Student: The target is the Holliday junction branch migration complex subunit RuvA from Mycoplasma pneumoniae.

Target sequence: MIASIFGKITFVGKRKIIVEANCISYWFNVKENHSFEKNLEKPRQVFCQIIKRMVTNQILEEGFAFNTLEEKEWFSKFIELNGIGSKTALNLLNNNLEEMRDYIKNSNYHALTKLTGSNSKVARALLALELYDRDDGGKRIKPNTAMANDYDEMFDTLKSLGYKPQDIQNALSKIEIKPNFDVSEVIAEVIKLMSFQNNEVTNKTA

Starting minibinder: MKFYILTEDEFIKFIKKLDESGEPVFLRKAIKNEDGTYLVRVNPNLDEDEDISYEDIIKLVKEQ

Predicted structure:
Amino acid sequence: MIASIFGKITFVGKRKIIVEANCISYWFNVKENHSFEKNLEKPRQVFCQIIKRMVTNQILEEGFAFNTLEEKEWFSKFIELNGIGSKTALNLLNNNLEEMRDYIKNSNYHALTKLTGSNSKVARALLALELYDRDDGGKRIKPNTAMANDYDEMFDTLKSLGYKPQDIQNALSKIEIKPNFDVSEVIAEVIKLMSFQNNEVTNKTA
Amino acid sequence: MKFYILTEDEFIKFIKKLDESGEPVFLRKAIKNEDGTYLVRVNPNLDEDEDISYEDIIKLVKEQ
Repeated sequence: MIASIFGKITFVGKRKIIVEANCISYWFNVKENHSFEKNLEKPRQVFCQIIKRMVTNQILEEGFAFNTLEEKEWFSKFIELNGIGSKTALNLLNNNLEEMRDYIKNSNYHALTKLTGSNSKVARALLALELYDRDDGGKRIKPNTAMANDYDEMFDTLKSLGYKPQDIQNALSKIEIKPNFDVSEVIAEVIKLMSFQNNEVTNKTA
Repeated sequence: MKFYILTEDEFIKFIKKLDESGEPVFLRKAIKNEDGTYLVRVNPNLDEDEDISYEDIIKLVKEQ
């Protein structure tokens, strides 16, 4: 895989740039809030990623360029996840990446659903993402794919029963979830918690 | 497969139109000739898979 290209940035658009090297102009897809600048005189290193796709019995390529190596590394990890295509991966780069890292590290599914370019499906995929903890000497952060699936099931069930997402999240924050929890048991505890809260009032007449 | 020769002005207008699409596009190459024109290859199979008619865009920019 090509890690970078050394060339002149001859065009800067909202979603595309052109890099000219050795009389060949390549156009790359970029995230919308990129910081590339046109410079017809001075070539520079441009971090890039080439993705091969099989379409209609031929192999075609998509090219992507990034302002930083960190953005390239995030993008490369996003596209390896099931359910995240190149457009979604570019959109995710528009978020604050340190905030995203914290959300994934803490398994904060709801925060992940609120990110630019995200939804429940994307957030679930992001929980499966392999990261390295900068504060812990670069140790691998274990993906939490099983928890992501269980959270999605719990939220869908409780929402289908008429509970508001905010109330569901509040209730879940009050329940200690065991490593081997049963989704049905947790749902029952959430319902019990919300019902018990309503039944604490002074109305005990028979 | 078709080849088009675009002036520098036409090539810039062509790329600007692609930039407006909002969708990622396949990696394409243009060869810059000694006279400053650009040789652009158009593949109808790529256009169909990207839902973008490169020939229509080239025709549009050449009308200007």

All structures and binding outcomes here are computed predictions, not laboratory measurements.

What does the first step, G22R in the binder, do?

Tutor: It is predicted to strengthen binding slightly, and becomes the template, the design that further edits build on. The loop glycine only grazes target R15 and K87. Arginine puts its positive charge near R15, which hardly explains a gain, but neighbouring binder S21 adds a backbone hydrogen bond with target K16 that may compensate.

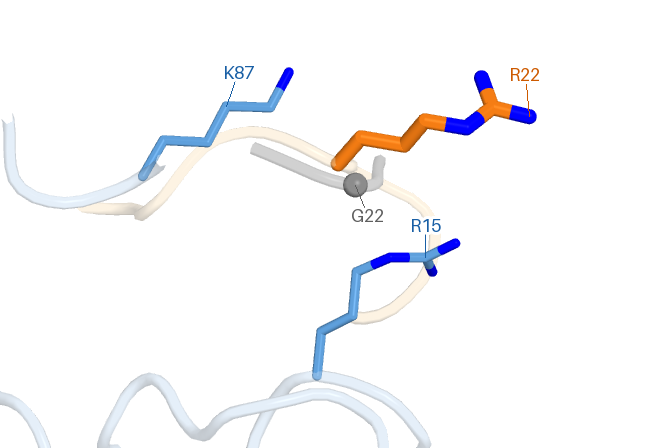
G22R near target R15 and K87, with the old side chain gray, the new one orange and target residues blue. These views use one predicted model apiece and draw its polar contacts as dashes; the text counts only contacts that most of the models share.

Student: What about I15M with F26G?

Tutor: The pair is predicted to boost binding, and both edits enter the template. In the first helix, methionine covers the same hydrophobic patch as isoleucine: target F11, I18 and W27. Glycine gives up the loop phenylalanine's packing against target L60 and E62, while binder L27 reaches target I50. Either edit could be responsible.

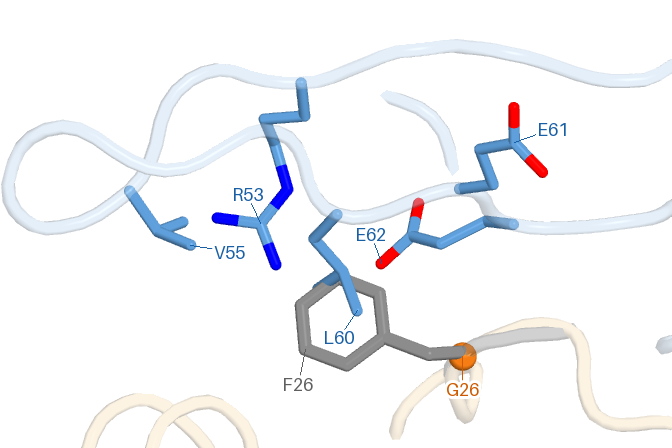
F26G beside target L60, E61 and E62.

Student: And F14Y with G26F?

Tutor: Predicted binding is essentially unchanged, so the template stays. Either ring at helix position 14 rests on target W27. The restored phenylalanine meets target R53, L60 and E62, but binder M15 loses target W27 and binder L27 loses target I50, so gains and losses may cancel.

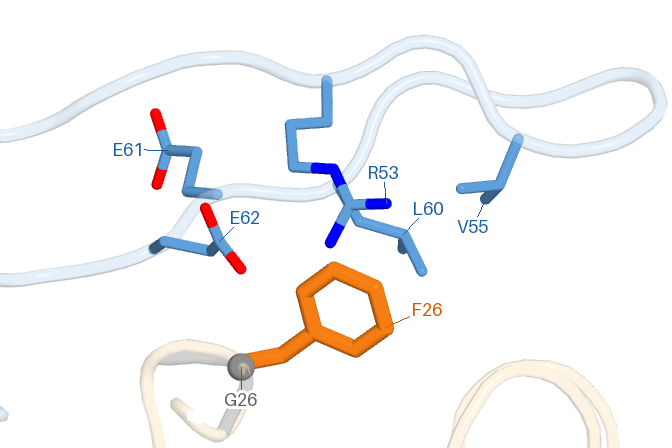
G26F with target R53, L60 and E62.

Student: How do P24I and R28F fare?

Tutor: These loop edits are predicted to destabilize the complex and are dropped. Isoleucine keeps proline's contacts with target N29 and K87 but loses F64. Phenylalanine lies against target W27, as arginine does, and adds a backbone hydrogen bond. Losing proline's rigidity may outweigh that, though neither edit is isolated.

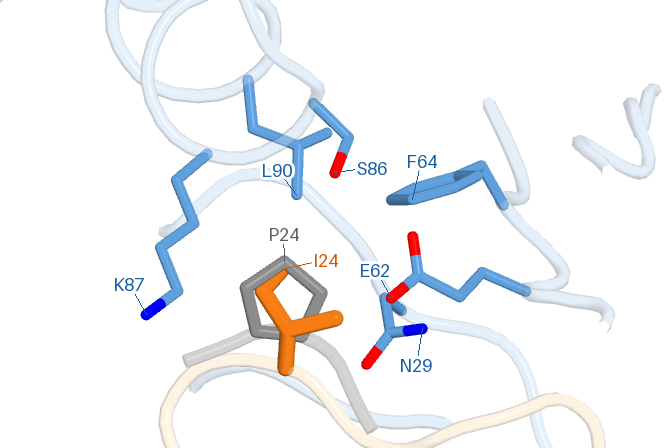
P24I among target N29, F64 and K87.

Student: What happens with R22G and D49S?

Tutor: They are predicted to weaken binding, with some doubt, and the template stands. Serine preserves the loop aspartate's packing against target V55 and its hydrogen bond to T56. Glycine undoes the first step, and binder S21 loses its bond with target K16, a plausible source of the decline.

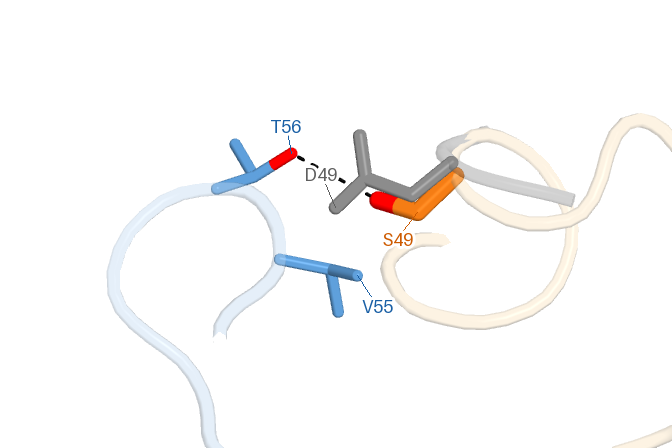
D49S next to target V55 and T56.

Student: What does R28Q do?

Tutor: It is predicted to stabilize the complex slightly and joins the template. Glutamine still leans on target W27, and their backbones now share a hydrogen bond, while binder G26 loses its own bond to that residue. The loop may pair a little better with the target strand this way.

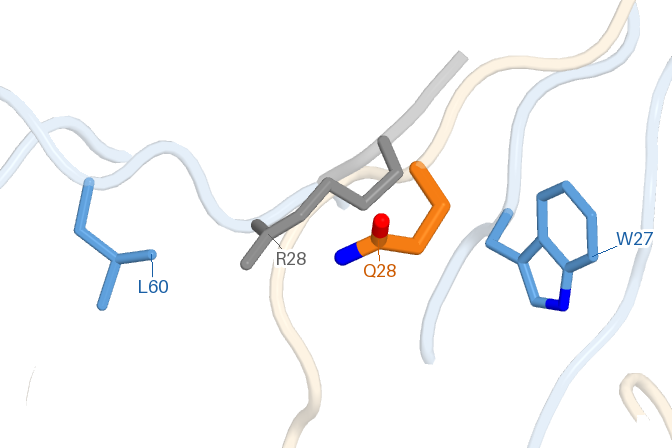
R28Q with target W27 and L60.

Student: And A30S?

Tutor: This edit is predicted to diminish binding, so alanine stays. In the binder's second strand, both residues pair with the backbone of target S25 and touch W27. Serine adds a hydrogen bond to that tryptophan, but binder F11 loses contact with it. A hydroxyl may disturb this largely nonpolar cluster.

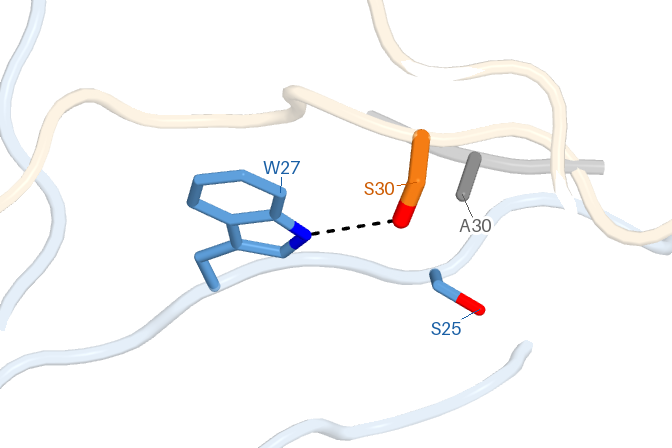
A30S beside target S25 and W27.

Student: What comes of V25I with G26F?

Tutor: Together they are predicted to weaken binding, and neither is kept. Isoleucine retains valine's contacts with target K16 and N29 and adds W27. Phenylalanine covers target R53 and L60 through E62, where glycine makes little contact. Binder M15, however, loses target W27, so a bulkier loop may interfere with the helix.

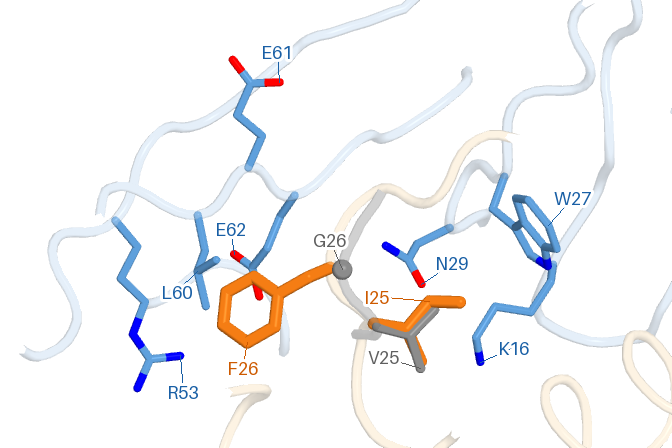
V25I and G26F amid target K16, W27, N29, L60 and E62.

Student: How about M15I and L46V?

Tutor: The complex is predicted to be about as stable as before, and the template is retained. Isoleucine touches the same hydrophobic patch as methionine. The shorter valine largely gives up the loop leucine's packing against target Q58 and L60, suggesting that this packing is dispensable here.

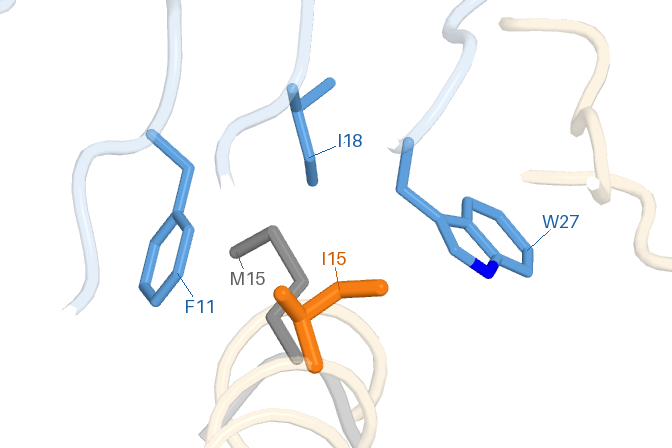
M15I facing target F11, I18 and W27.

Student: What do L27W and K32Y do?

Tutor: They are predicted to destabilize the complex severely and are discarded. The loop tryptophan keeps leucine's contacts with target Y26 and E61 and adds W27, I50, E62 and G63. In the strand, tyrosine gains a backbone bond with target C23. Yet binder F11 loses its packing against target W27, as does binder D19 against target K16. Perhaps accommodating the large ring displaces the helix.

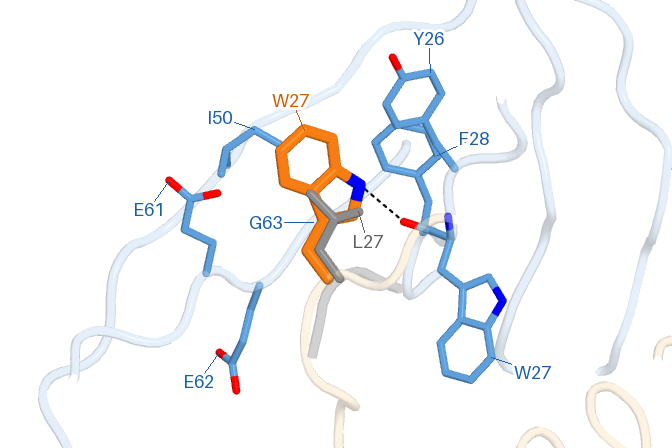
L27W surrounded by target Y26, W27, I50 and E61.

Student: And M15I alone?

Tutor: It is predicted to diminish binding, though not conclusively, so methionine stays. Both residues contact target F11, I18 and W27, but binder Q28 loses its backbone bond with target W27. Isoleucine branches close to the backbone, which may suit this helix less well.

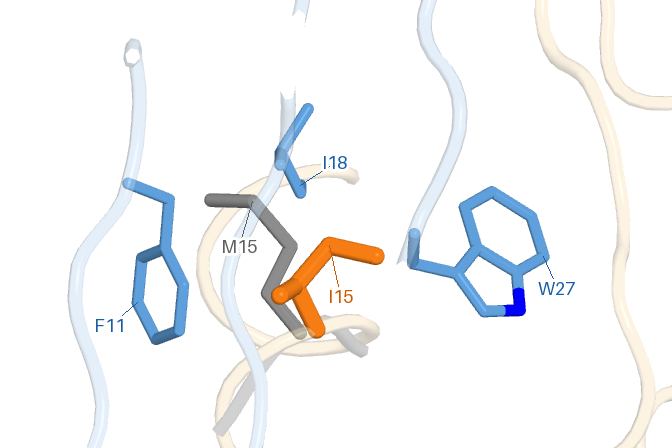
M15I against target F11, I18 and W27.

Student: What if M15I comes with P24M?

Tutor: That combination is predicted to weaken binding and is set aside. Position 15 keeps its partners, while methionine at 24 holds target F64, gains N29 and loses K87. Both proline replacements accompany a decline, hinting that its ring shapes the loop, but each comes with another edit.

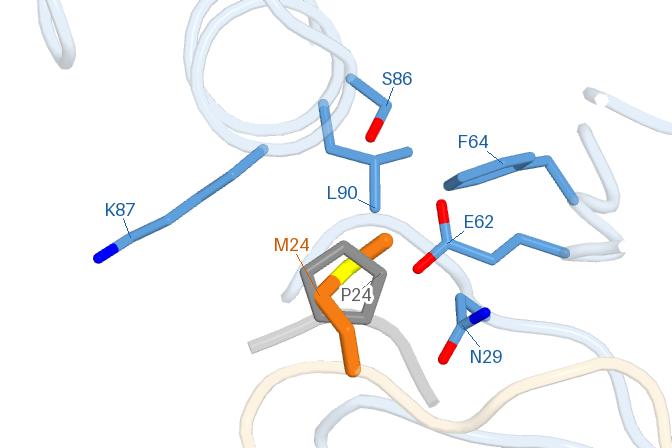
P24M near target N29, F64 and K87.

Student: How do K16I and D19Y turn out?

Tutor: These helix edits are predicted to diminish binding sharply and are rejected. In the template, binder K16 only brushes target F11, whereas D19 hydrogen-bonds to the backbone of target K14, R15 and K16. The edited binder cannot be placed reliably, so blaming the loss of those bonds is an inference.

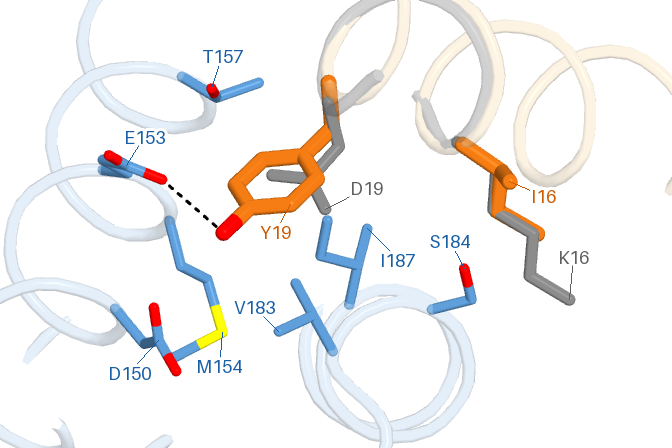
D19Y and K16I, with the old binder laid onto the new pose, near target D150, E153, M154 and T157.

Student: What about R22G with L27P?

Tutor: The pair is predicted to destabilize the complex greatly, leaving the template unchanged. No dependable arrangement emerges. Binder R22 normally touches target R15, and binder L27 pairs with the backbone of target E61. Proline lacks an amide hydrogen and restricts the backbone, so it could disrupt that pairing.

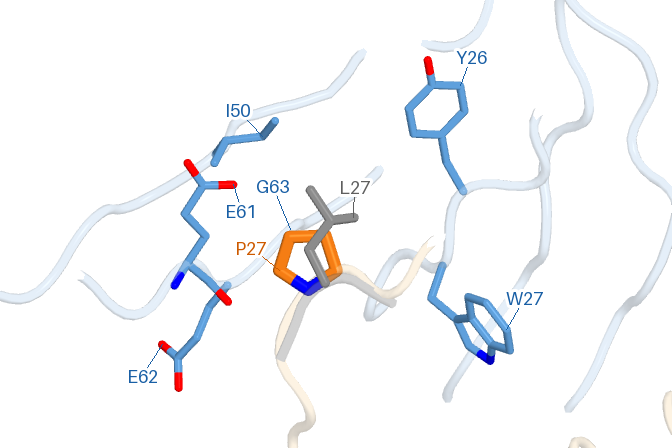
L27P with target Y26, I50 and E61.

Student: And D19R by itself?

Tutor: It is predicted to weaken binding drastically, so aspartate stays. The binder's placement becomes uncertain. Aspartate can accept hydrogen bonds from backbone amides in the positively charged target turn from K14 to K16. Arginine's side chain cannot, and probably adds repulsion.

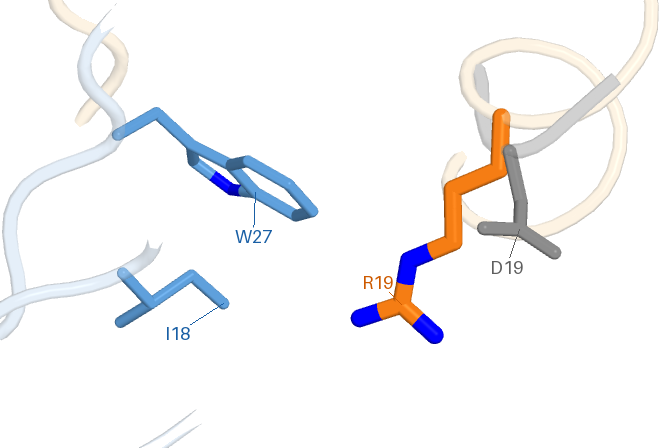
D19R, with the old binder laid onto the new pose, near target I18 and W27.

Student: What does K29H do?

Tutor: This strand edit is predicted to destabilize the complex... 

Student: Before the details of that one, what about M15I with Q64N?

Tutor: That pair is predicted to diminish binding and is not carried forward. Isoleucine again meets target F11, I18 and W27, and neither residue at the binder's C terminus has a lasting target contact. The direction agrees with M15I alone, but the contacts offer little explanation.

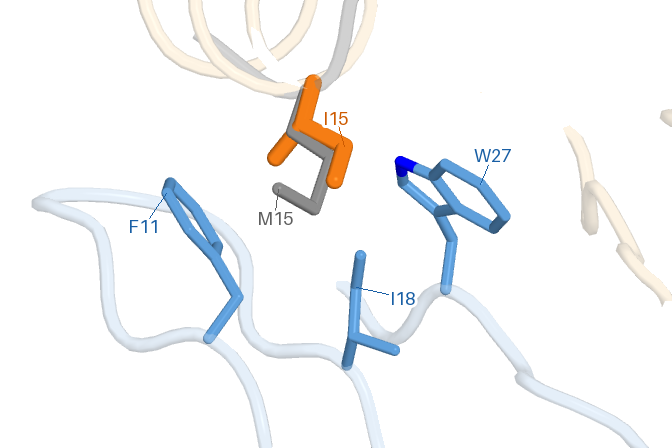
M15I alongside target F11, I18 and W27.

Student: And K29H, then?

Tutor: It is predicted to weaken binding, so lysine remains. Both side chains lie against target Y26, and the contacts do not explain the difference. Lysine's flexible chain may simply fit the aromatic ring better.

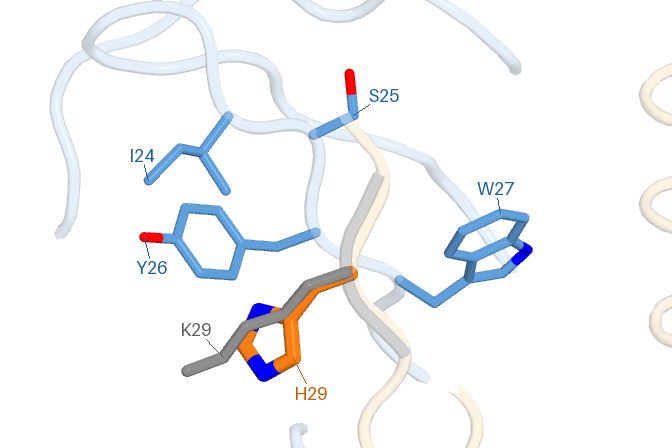
K29H beside target I24, S25, Y26 and W27.

Student: How does D19E fare?

Tutor: It is predicted to destabilize the complex severely and is dropped. Glutamate preserves the charge, yet the binder again has no trustworthy placement. Its extra methylene may carry the carboxylate past the backbone of target K14, R15 and K16, suggesting that reach matters as well as charge.

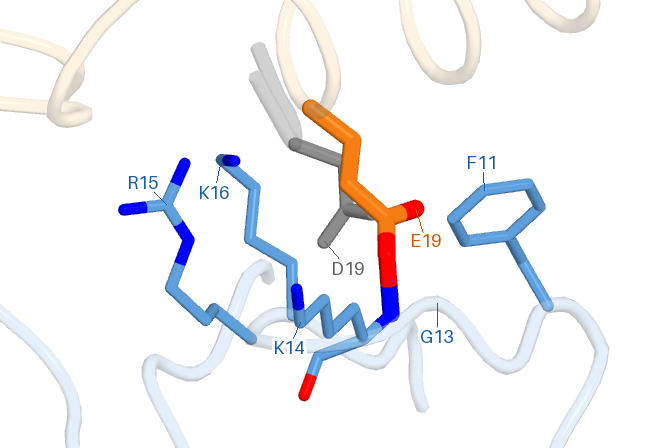
D19E at target G13, K14, R15 and K16.

Student: What happens with M15A and K16R?

Tutor: They are predicted to boost binding and form the new template. Alanine keeps only target F11 from methionine's patch, while arginine settles against that ring, which lysine only skims. Binder V25 gains target W27, and binder L27 gains target I50. A small, helix-favouring residue may let the binder seat better, but the credit cannot be divided.

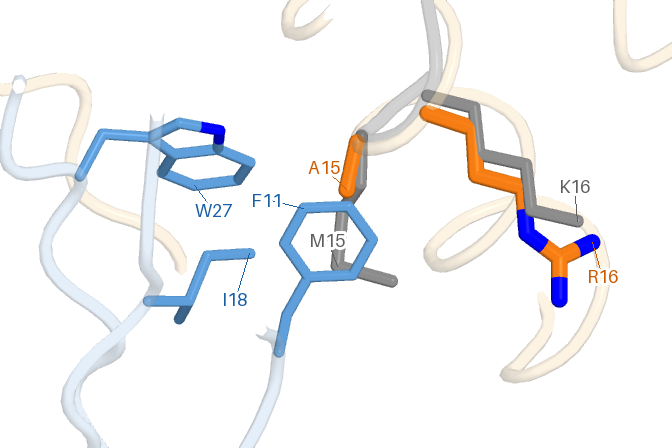
M15A and K16R with target F11, I18 and W27.

Student: Which design is best overall?

Tutor: This template, which differs from the start by I15A, K16R, G22R, F26G and R28Q. Together these edits are predicted to strengthen binding greatly, with moderate confidence in the modelled interface.

Final sequence: MKFYILTEDEFIKFARKLDESREPVGLQKAIKNEDGTYLVRVNPNLDEDEDISYEDIIKLVKEQ

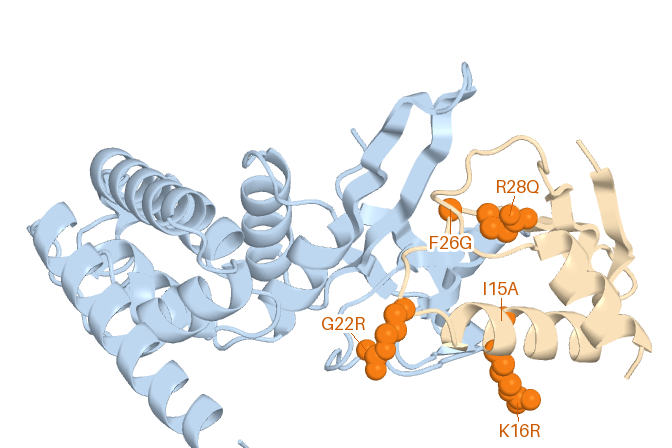
The whole final complex, with the target pale blue, the binder pale orange and side chains that differ from the start as orange spheres.

Student: So what does this target want from a binder?

Tutor: Most clearly, the predictions favor aspartate at binder position 19, bonding to the target backbone from K14 to K16. Even glutamate is no substitute.

They also favor nonpolar cover for target F11, I18 and W27, supplied by binder F11, F14, A15, L18 and V25. Alanine at 15 paired with arginine at 16 does well, so that cover need not be bulky everywhere.

Backbone pairing carries much of the rest: binder L27, Q28, A30 and K32 bond along target C23, S25, W27 and E61. In and around this stretch, the favored binder has proline at 24, glycine at 26, leucine at 27, glutamine at 28, lysine at 29 and alanine at 30, with a slight benefit from arginine at 22.

The predictions argue against histidine at 29, serine at 30 and probably isoleucine at 15. From paired edits only, they also discourage replacing P24 or putting tryptophan or proline at 27. Extra contacts at one position are a poor guide, since several edits add them while predicted binding falls.